Shaping a nanobody against a DUF3194 domain-containing protein

The starting nanobody sat along an exposed β-strand of its target, a DUF3194 domain-containing protein from unclassified Candidatus Bathyarchaeota, with CDR3 pairing with the strand and CDR2 resting against a neighbouring helix. All structures and changes in binding described here were computed, not measured. Residues are numbered sequentially along each chain.

Target: MEGSDVPRITADIMEEICEIAEKSARRFLLSKIPSNRLRDIDFSINVEGDIPLNVEMELKVTLTRTHAREVLSQVNLEELIDEALKRAFTAVESYLRDRRLGYSL

Starting nanobody: QVQLQESGGGLVQAGGSLRLSCAASERIFSHSSVGWFRQGPGKEREFAAAIFWSGGRTYYADSVKGRFTISRDNDKNTVYLQMNSLKPDDTAVYYCAAADIFSYTWGRKPSFFDYWGQGTQVTVSS

Structure prediction before any mutation:
Amino acid sequence: MEGSDVPRITADIMEEICEIAEKSARRFLLSKIPSNRLRDIDFSINVEGDIPLNVEMELKVTLTRTHAREVLSQVNLEELIDEALKRAFTAVESYLRDRRLGYSL
Amino acid sequence: QVQLQESGGGLVQAGGSLRLSCAASERIFSHSSVGWFRQGPGKEREFAAAIFWSGGRTYYADSVKGRFTISRDNDKNTVYLQMNSLKPDDTAVYYCAAADIFSYTWGRKPSFFDYWGQGTQVTVSS
Repeated sequence: MEGSDVPRITADIMEEICEIAEKSARRFLLSKIPSNRLRDIDFSINVEGDIPLNVEMELKVTLTRTHAREVLSQVNLEELIDEALKRAFTAVESYLRDRRLGYSL
Repeated sequence: QVQLQESGGGLVQAGGSLRLSCAASERIFSHSSVGWFRQGPGKEREFAAAIFWSGGRTYYADSVKGRFTISRDNDKNTVYLQMNSLKPDDTAVYYCAAADIFSYTWGRKPSFFDYWGQGTQVTVSS
């Protein structure tokens, strides 16, 4: 494999990483909590470096006041947030692996 | 409305220790994320430490890791920040912040925290 065939991490790749991570986390959360029970999902991702790439993810989920007690009686929101972040990291890892890019989590 | 009150600030020589306390007017700390932020002279407010929801997971800024310890006493409805090996660069107003009980957060962004105290001054002399 020639060195010229290894893609560099570009702004487009960083944007795609952010989109993949956010979509994965949101999709999972919405599969477990109906959207009318959520006031907000605030997802934040920081992508730095090139090779290796450093990726940090942060997540805040806010329930509607009207539905919060019902939701919390039915789901463990801590576990859902952990799983949502795990899925986002896995999706990013798969994306980077398919393009033979290095990263650090 | 939730009110947060910091205490324990003061003047200390470099290498010394202080323990900050954050008390809440309502019983929220057993079920919410709590963080400490600080703002030094002429600087932006920055994250220092957090203790997250029921699992008690902690997160520290690199600049304080190994020197600061956040802890929670649910019986006293109080969160503490033990600050050891203090440096002049630790001089700042320290703010306690907490997420609403309807919010669950894993992160250090100030916008992730819904309630803020008025701050307590920590001054570390050389």

The backbones of binder Phe102, Tyr104 and Trp106 hydrogen-bonded to target Leu63, Val61 and Leu59, while the two latter side chains lay against helical leucines. Binder Arg108, Lys109 and Asp114 formed salt bridges with the target's strands. From CDR2, Trp53 and Ser54 met target Glu78, and Arg57 paired with target Asp82.

The first step put tyrosine in place of Trp53, arginine in place of Tyr59 and leucine in place of Phe102, and came out far ahead in the prediction. Binder Tyr59 had made no steady contact, whereas arginine bridged to target Glu56 and Glu58, a natural match for that acidic patch. Tyr53 still leaned on target Glu78, and Leu102 kept its backbone bond and its contact with target Arg65 but left Ala68. The new bridges plausibly helped, though no mutation was isolated. All three were carried forward in the running best.

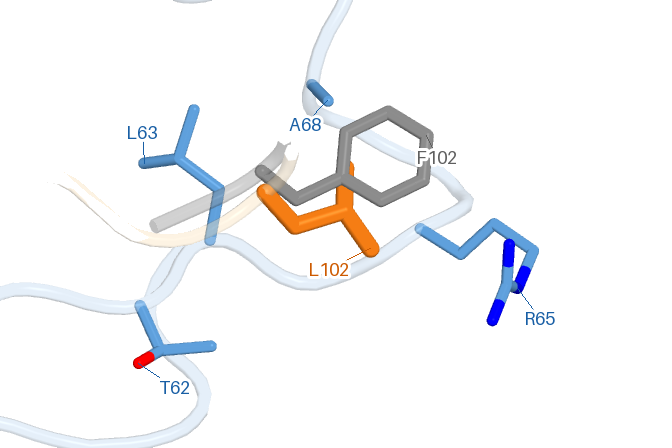
Leucine in place of Phe102 near target Leu63, Arg65 and Ala68, with the old side chain gray, the new one orange and target residues blue. The close-ups each come from a single predicted structure, whose polar contacts are dashed; a bond that most other predictions lack is treated as absent in the text.

Leucine in place of Tyr53, arginine in place of Trp106 and serine in place of Arg108 together ranked about level with the running best, which stayed. Arg106 kept the backbone pairing, lay along target Ile81 and Leu85 and reached Asp82. Ser108 exchanged a salt bridge to target Glu56 for a hydrogen bond to Glu58, while Leu53 only grazed Glu78. Gains and losses may have cancelled.

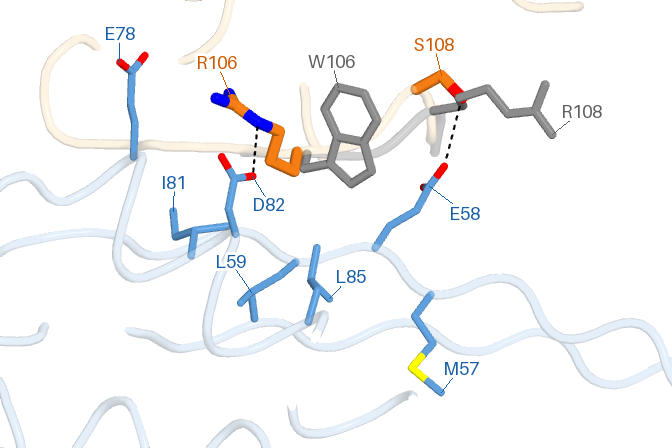
Arginine in place of Trp106 and serine in place of Arg108, with target Glu58, Ile81, Asp82 and Leu85.

Next, histidine in place of Tyr53, glutamate in place of Gly55 and threonine in place of Ser103 ranked lower. His53 and Thr103 preserved their predecessors' contacts, but Glu55 brought a negative charge close to target Glu78, where repulsion seems likely. Binder Trp106 also lost its backbone bond, and Asp114 its salt bridge.

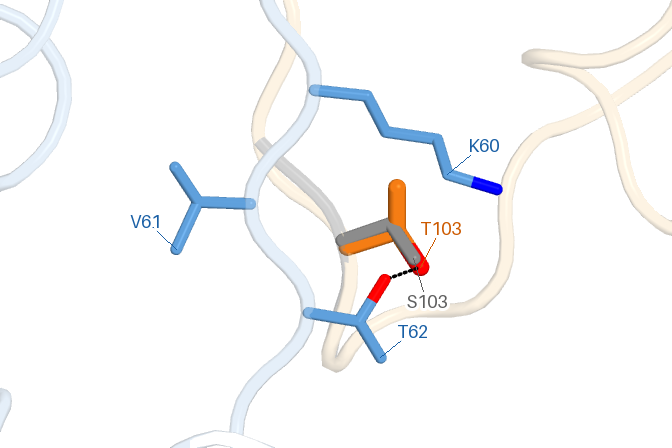
Threonine in place of Ser103, beside target Lys60, Val61 and Thr62.

A step combining tyrosine in place of Phe52, glutamate in place of Ile101 and serine in place of Arg108 was predicted to improve binding. Ile101 had lacked a steady partner, while glutamate offered a complementary charge to target Arg65 and bridged to it. Ser108 again gave up target Glu56 and hydrogen-bonded to Glu58, and Tyr52 just brushed Glu78. The credit could not be divided, but the trio became the running best despite losing the backbone bond of binder Trp106.

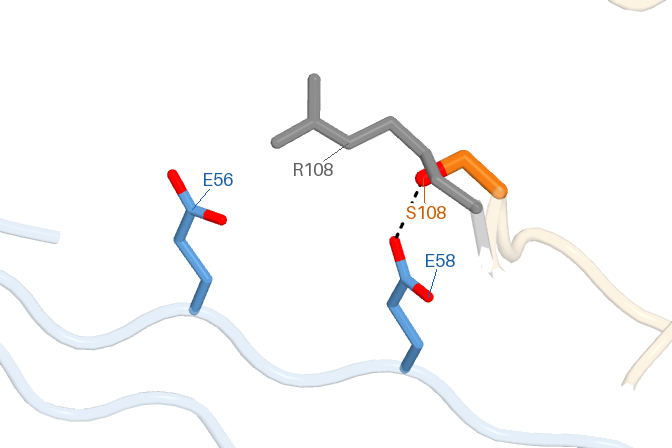
Serine in place of Arg108, next to target Glu56 and Glu58.

With tryptophan in place of Tyr52, methionine in place of Gly107 and glutamate in place of Ser108, the predicted effect was strongly negative. Trp52 gained contacts with target Glu78 and Ile81, and Met107 pressed against Glu58. However, Glu108 set like charge beside that same glutamate, where serine had hydrogen-bonded, and binder Arg59 lost its bridge to it. Repulsion and crowding probably outweighed the added contacts.

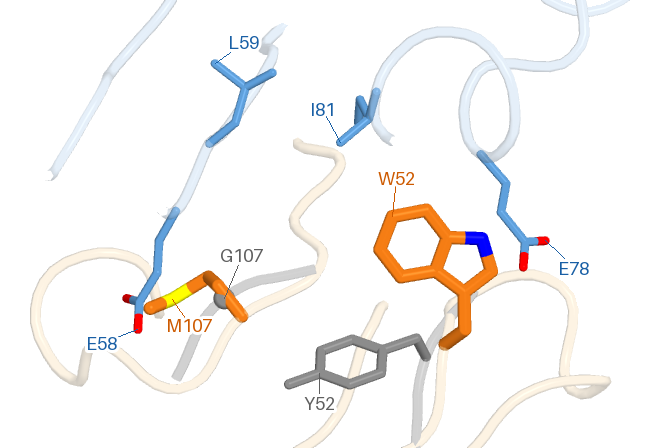
Methionine in place of Gly107 and tryptophan in place of Tyr52, with target Glu58, Leu59, Glu78 and Ile81.

Tyrosine in place of Arg59, tryptophan in place of Tyr104 and arginine in place of Gly107 fell far behind in the prediction. The complex could not be modelled reliably, so the new contacts were unknown. The step removed the arginine that bridged to target Glu58, enlarged a ring nestled among target Leu63, Leu72 and Leu77, and added bulk beside the strand. Any of these could have mattered.

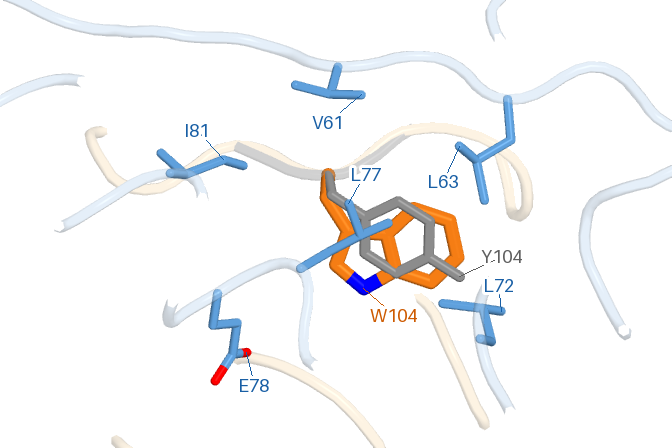
Tryptophan in place of Tyr104, among target Val61, Leu63, Leu72 and Leu77.

Histidine in place of Leu102, leucine in place of Ser111 and tyrosine in place of Phe112 ranked far lower, again without a trustworthy docked structure. Previously, Leu102 had paired with target Leu63, Ser111 had skimmed Lys60, and Phe112 had covered Asp42 and Glu58 through Lys60. The contacts could not identify a culprit.

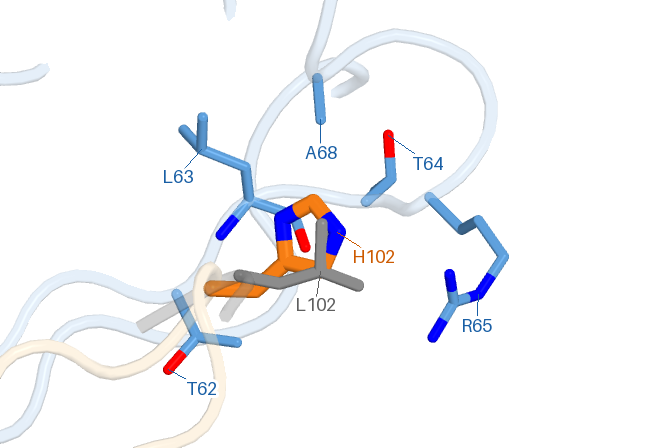
Histidine in place of Leu102, laid onto the earlier design's pose near target Leu63, Arg65 and Ala68.

Valine in place of Thr105, on its own, was predicted to be advantageous and joined the running best. It gave up threonine's hydrogen bond to the backbone of target Leu59 but stayed against Lys60. Binder Trp106 regained its backbone bond to target Leu59 and its contact with Leu85, although Tyr104 lost its contact with Leu63. Valine suits β-strands, and removing the hydroxyl may have freed the target's backbone for regular pairing.

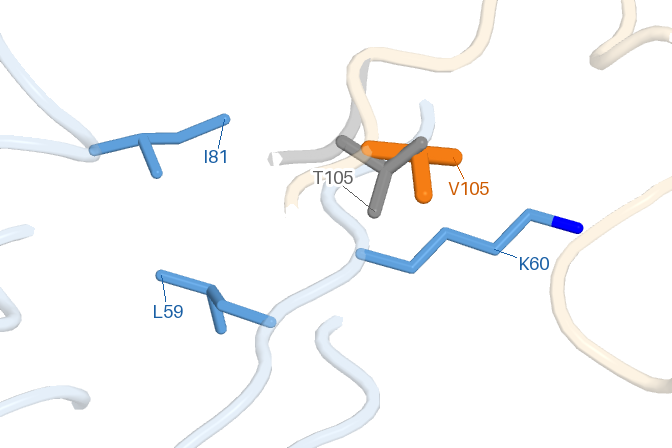
Valine in place of Thr105, with target Leu59, Lys60 and Ile81.

Phenylalanine in place of His31, leucine in place of Tyr53 and arginine in place of Lys109 were together predicted to be very damaging. Neither residue at binder position 31 held a steady contact, and Leu53 let go of target Glu78. Arg109 bridged to target Glu58 instead of Asp42, while binder Arg59 lost Glu58, suggesting that the arginines competed. Binder Ser54 and Ser103 each shed a contact too.

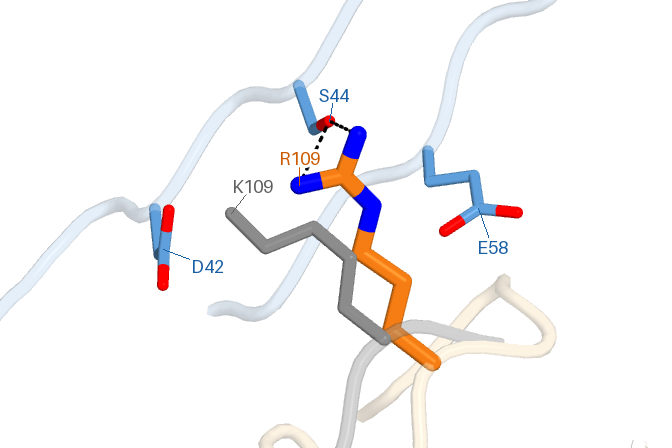
Arginine in place of Lys109, near target Asp42, Ser44 and Glu58.

Valine in place of Gly107, with nothing else changed, ranked far lower. Glycine had scarcely reached target Glu58, whereas valine lay against both Glu58 and Leu59, so added contact did not explain the result. The loop may need glycine's small size or backbone freedom here, which would also fit the earlier methionine and arginine variants.

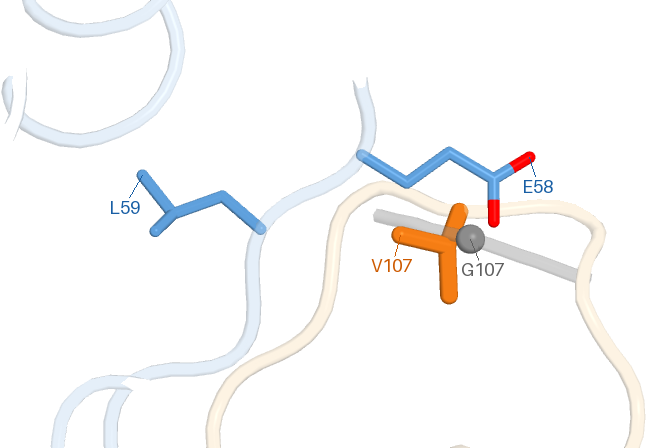
Valine in place of Gly107, beside target Glu58 and Leu59.

Tyrosine in place of Asp114 was predicted to impair binding. The salt bridge to target Lys60 disappeared, the ring found no steady partner, and binder Phe112 lost its backbone bond to that lysine. A new bridge between binder Asp100 and target Arg39 apparently did not compensate.

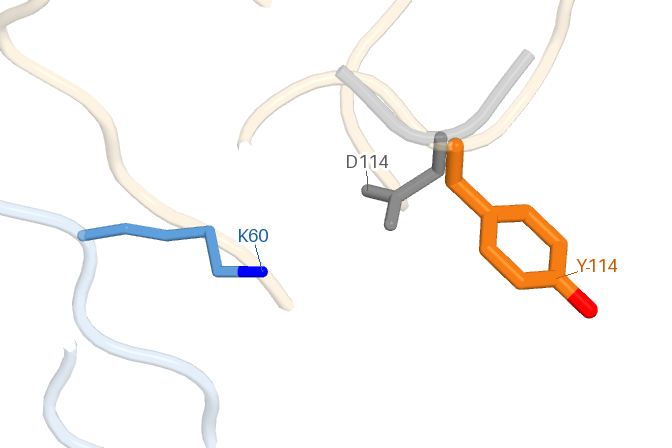
Tyrosine in place of Asp114, with target Lys60.

The prediction put aspartate in place of Leu102, arginine in place of Lys109 and tyrosine in place of Phe112 far behind. Asp102 kept the backbone pairing and bridged to target Arg39 and Arg65, but binder Glu101 lost Arg65 and Tyr53 left target Glu78. Arg109 retained lysine's contacts, and Tyr112 added a bond to the backbone of target Glu58. The adjacent acids may have competed, though the contacts hardly accounted for so large a drop.

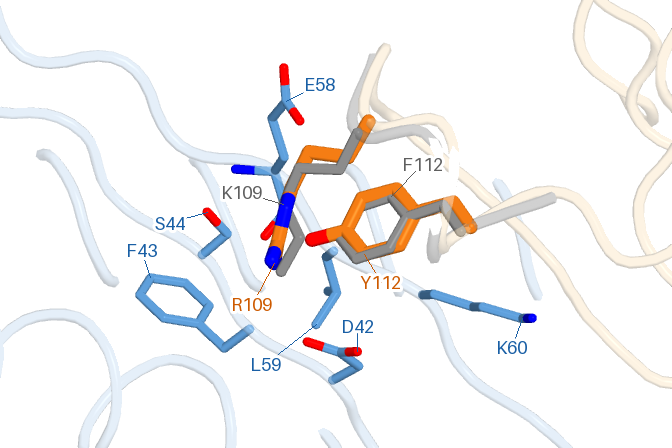
Tyrosine in place of Phe112 and arginine in place of Lys109, with target Asp42, Ser44, Glu58 and Lys60.

Tryptophan in place of Phe112 was predicted to be tolerated, with no clear gain, and was not kept. The larger ring extended onto target Phe43 and Ser44, but its backbone bond to Lys60 went, as did contacts to that lysine from binder Ser103 and Asp114. Broader coverage seemed to offset a looser hold on the lysine.

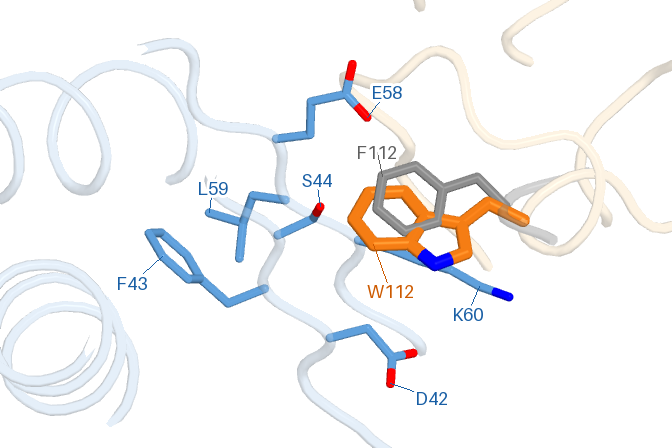
Tryptophan in place of Phe112, over target Asp42, Phe43, Ser44 and Glu58 through Lys60.

Tyrosine in place of each of Arg59, Leu102 and Phe112 ranked lower. Tyr102 reached target Ala68, and Tyr112 added hydrogen bonds to the backbones of target Asp42 and Glu58. Yet Tyr59 abandoned target Glu56 and Glu58, and binder Glu101 lost its bridge to Arg65. The missing charge pairs were a plausible cause.

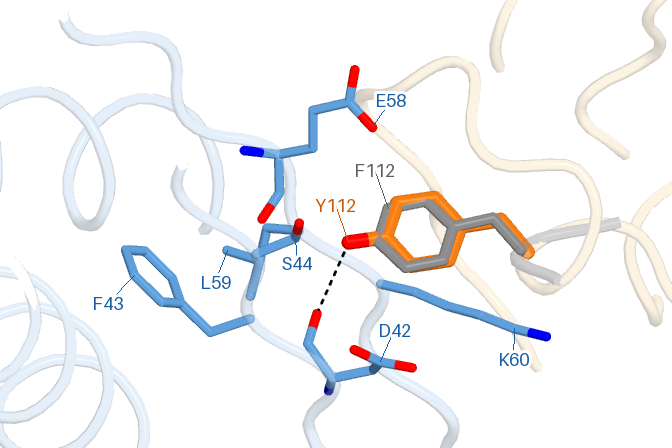
Tyrosine in place of Phe112, with target Asp42, Glu58, Leu59 and Lys60.

For isoleucine in place of Ser103, glycine in place of Val105 and leucine in place of Ser111, the predicted effect was sharply negative, and no dependable binding arrangement emerged. All three original residues had touched target Lys60, Ser111 only lightly. Isoleucine could not supply serine's hydrogen bond to target Thr62, and glycine may have slackened the paired strand.

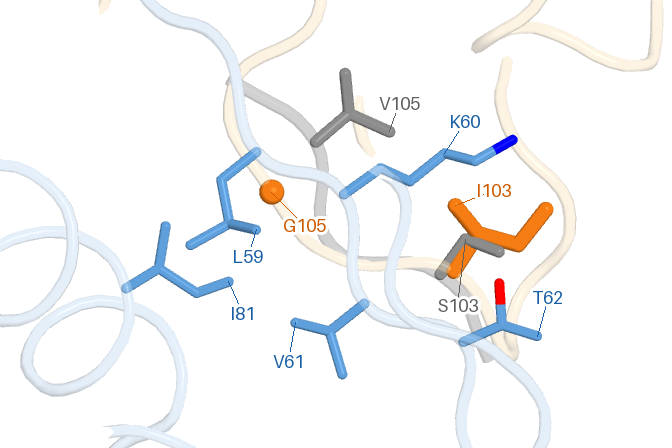
Isoleucine in place of Ser103 and glycine in place of Val105, along target Leu59 through Thr62.

Methionine in place of Ser103 alone came out far behind in the prediction, with its placement on the target uncertain. Serine had fitted against target Lys60 and hydrogen-bonded to Thr62. A small hydroxyl side chain probably suits this spot. Threonine had kept both contacts, although in a combination that ranked lower.

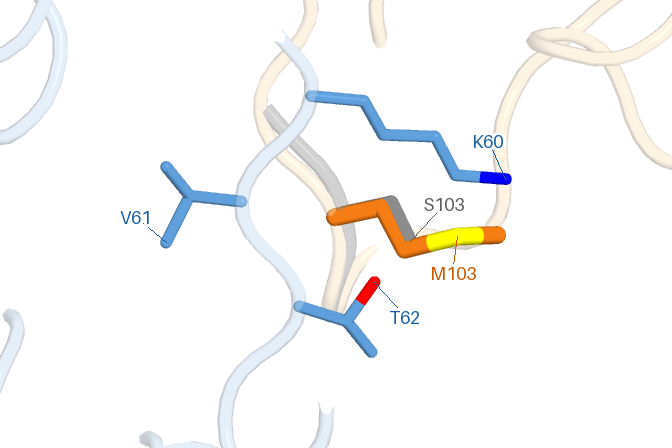
Methionine in place of Ser103, beside target Lys60, Val61 and Thr62.

The best design overall was the one completed by valine in place of Thr105, also carrying Tyr52, Tyr53, Arg59, Glu101, Leu102 and Ser108. It ranked far higher than the start, with a confidently predicted interface.

Final nanobody: QVQLQESGGGLVQAGGSLRLSCAASERIFSHSSVGWFRQGPGKEREFAAAIYYSGGRTRYADSVKGRFTISRDNDKNTVYLQMNSLKPDDTAVYYCAAADELSYVWGSKPSFFDYWGQGTQVTVSS

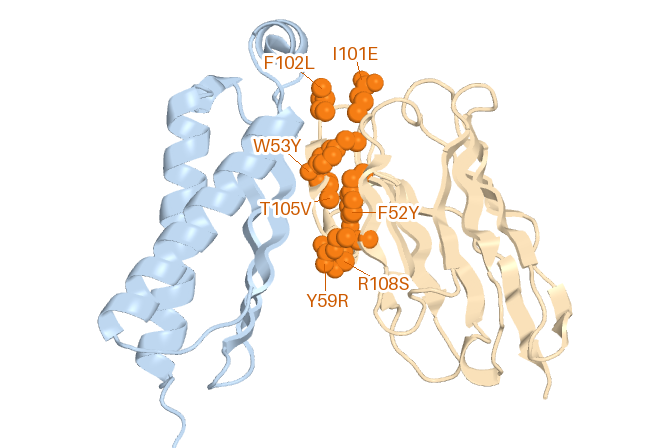
The whole final complex, with the target pale blue, the binder pale orange and side chains that differ from the start as orange spheres.

Against this target, the predictions favored backbone pairing from binder positions 102, 104 and 106 to target Leu63, Val61 and Leu59. Along that stretch they preferred a small serine at 103, valine over threonine at 105 and glycine at 107. The best design set Tyr104 and Trp106 against the helical leucines and Phe112 across the strands, where tryptophan also served. Tyr53 and Ser54 met target Glu78, and Ser108 hydrogen-bonded to Glu58.

Around this core, the predictions favored complementary charges: binder Arg59 for target Glu56 and Glu58, Arg57 for Asp82, Lys109 for Asp42, Glu101 for Arg65 and Asp114 for Lys60, though only the last was tested alone. They argued against bulk at binder positions 103 and 107 and, less directly, against acids beside target Glu58 or Glu78 and new charges that draw partners away from existing salt bridges.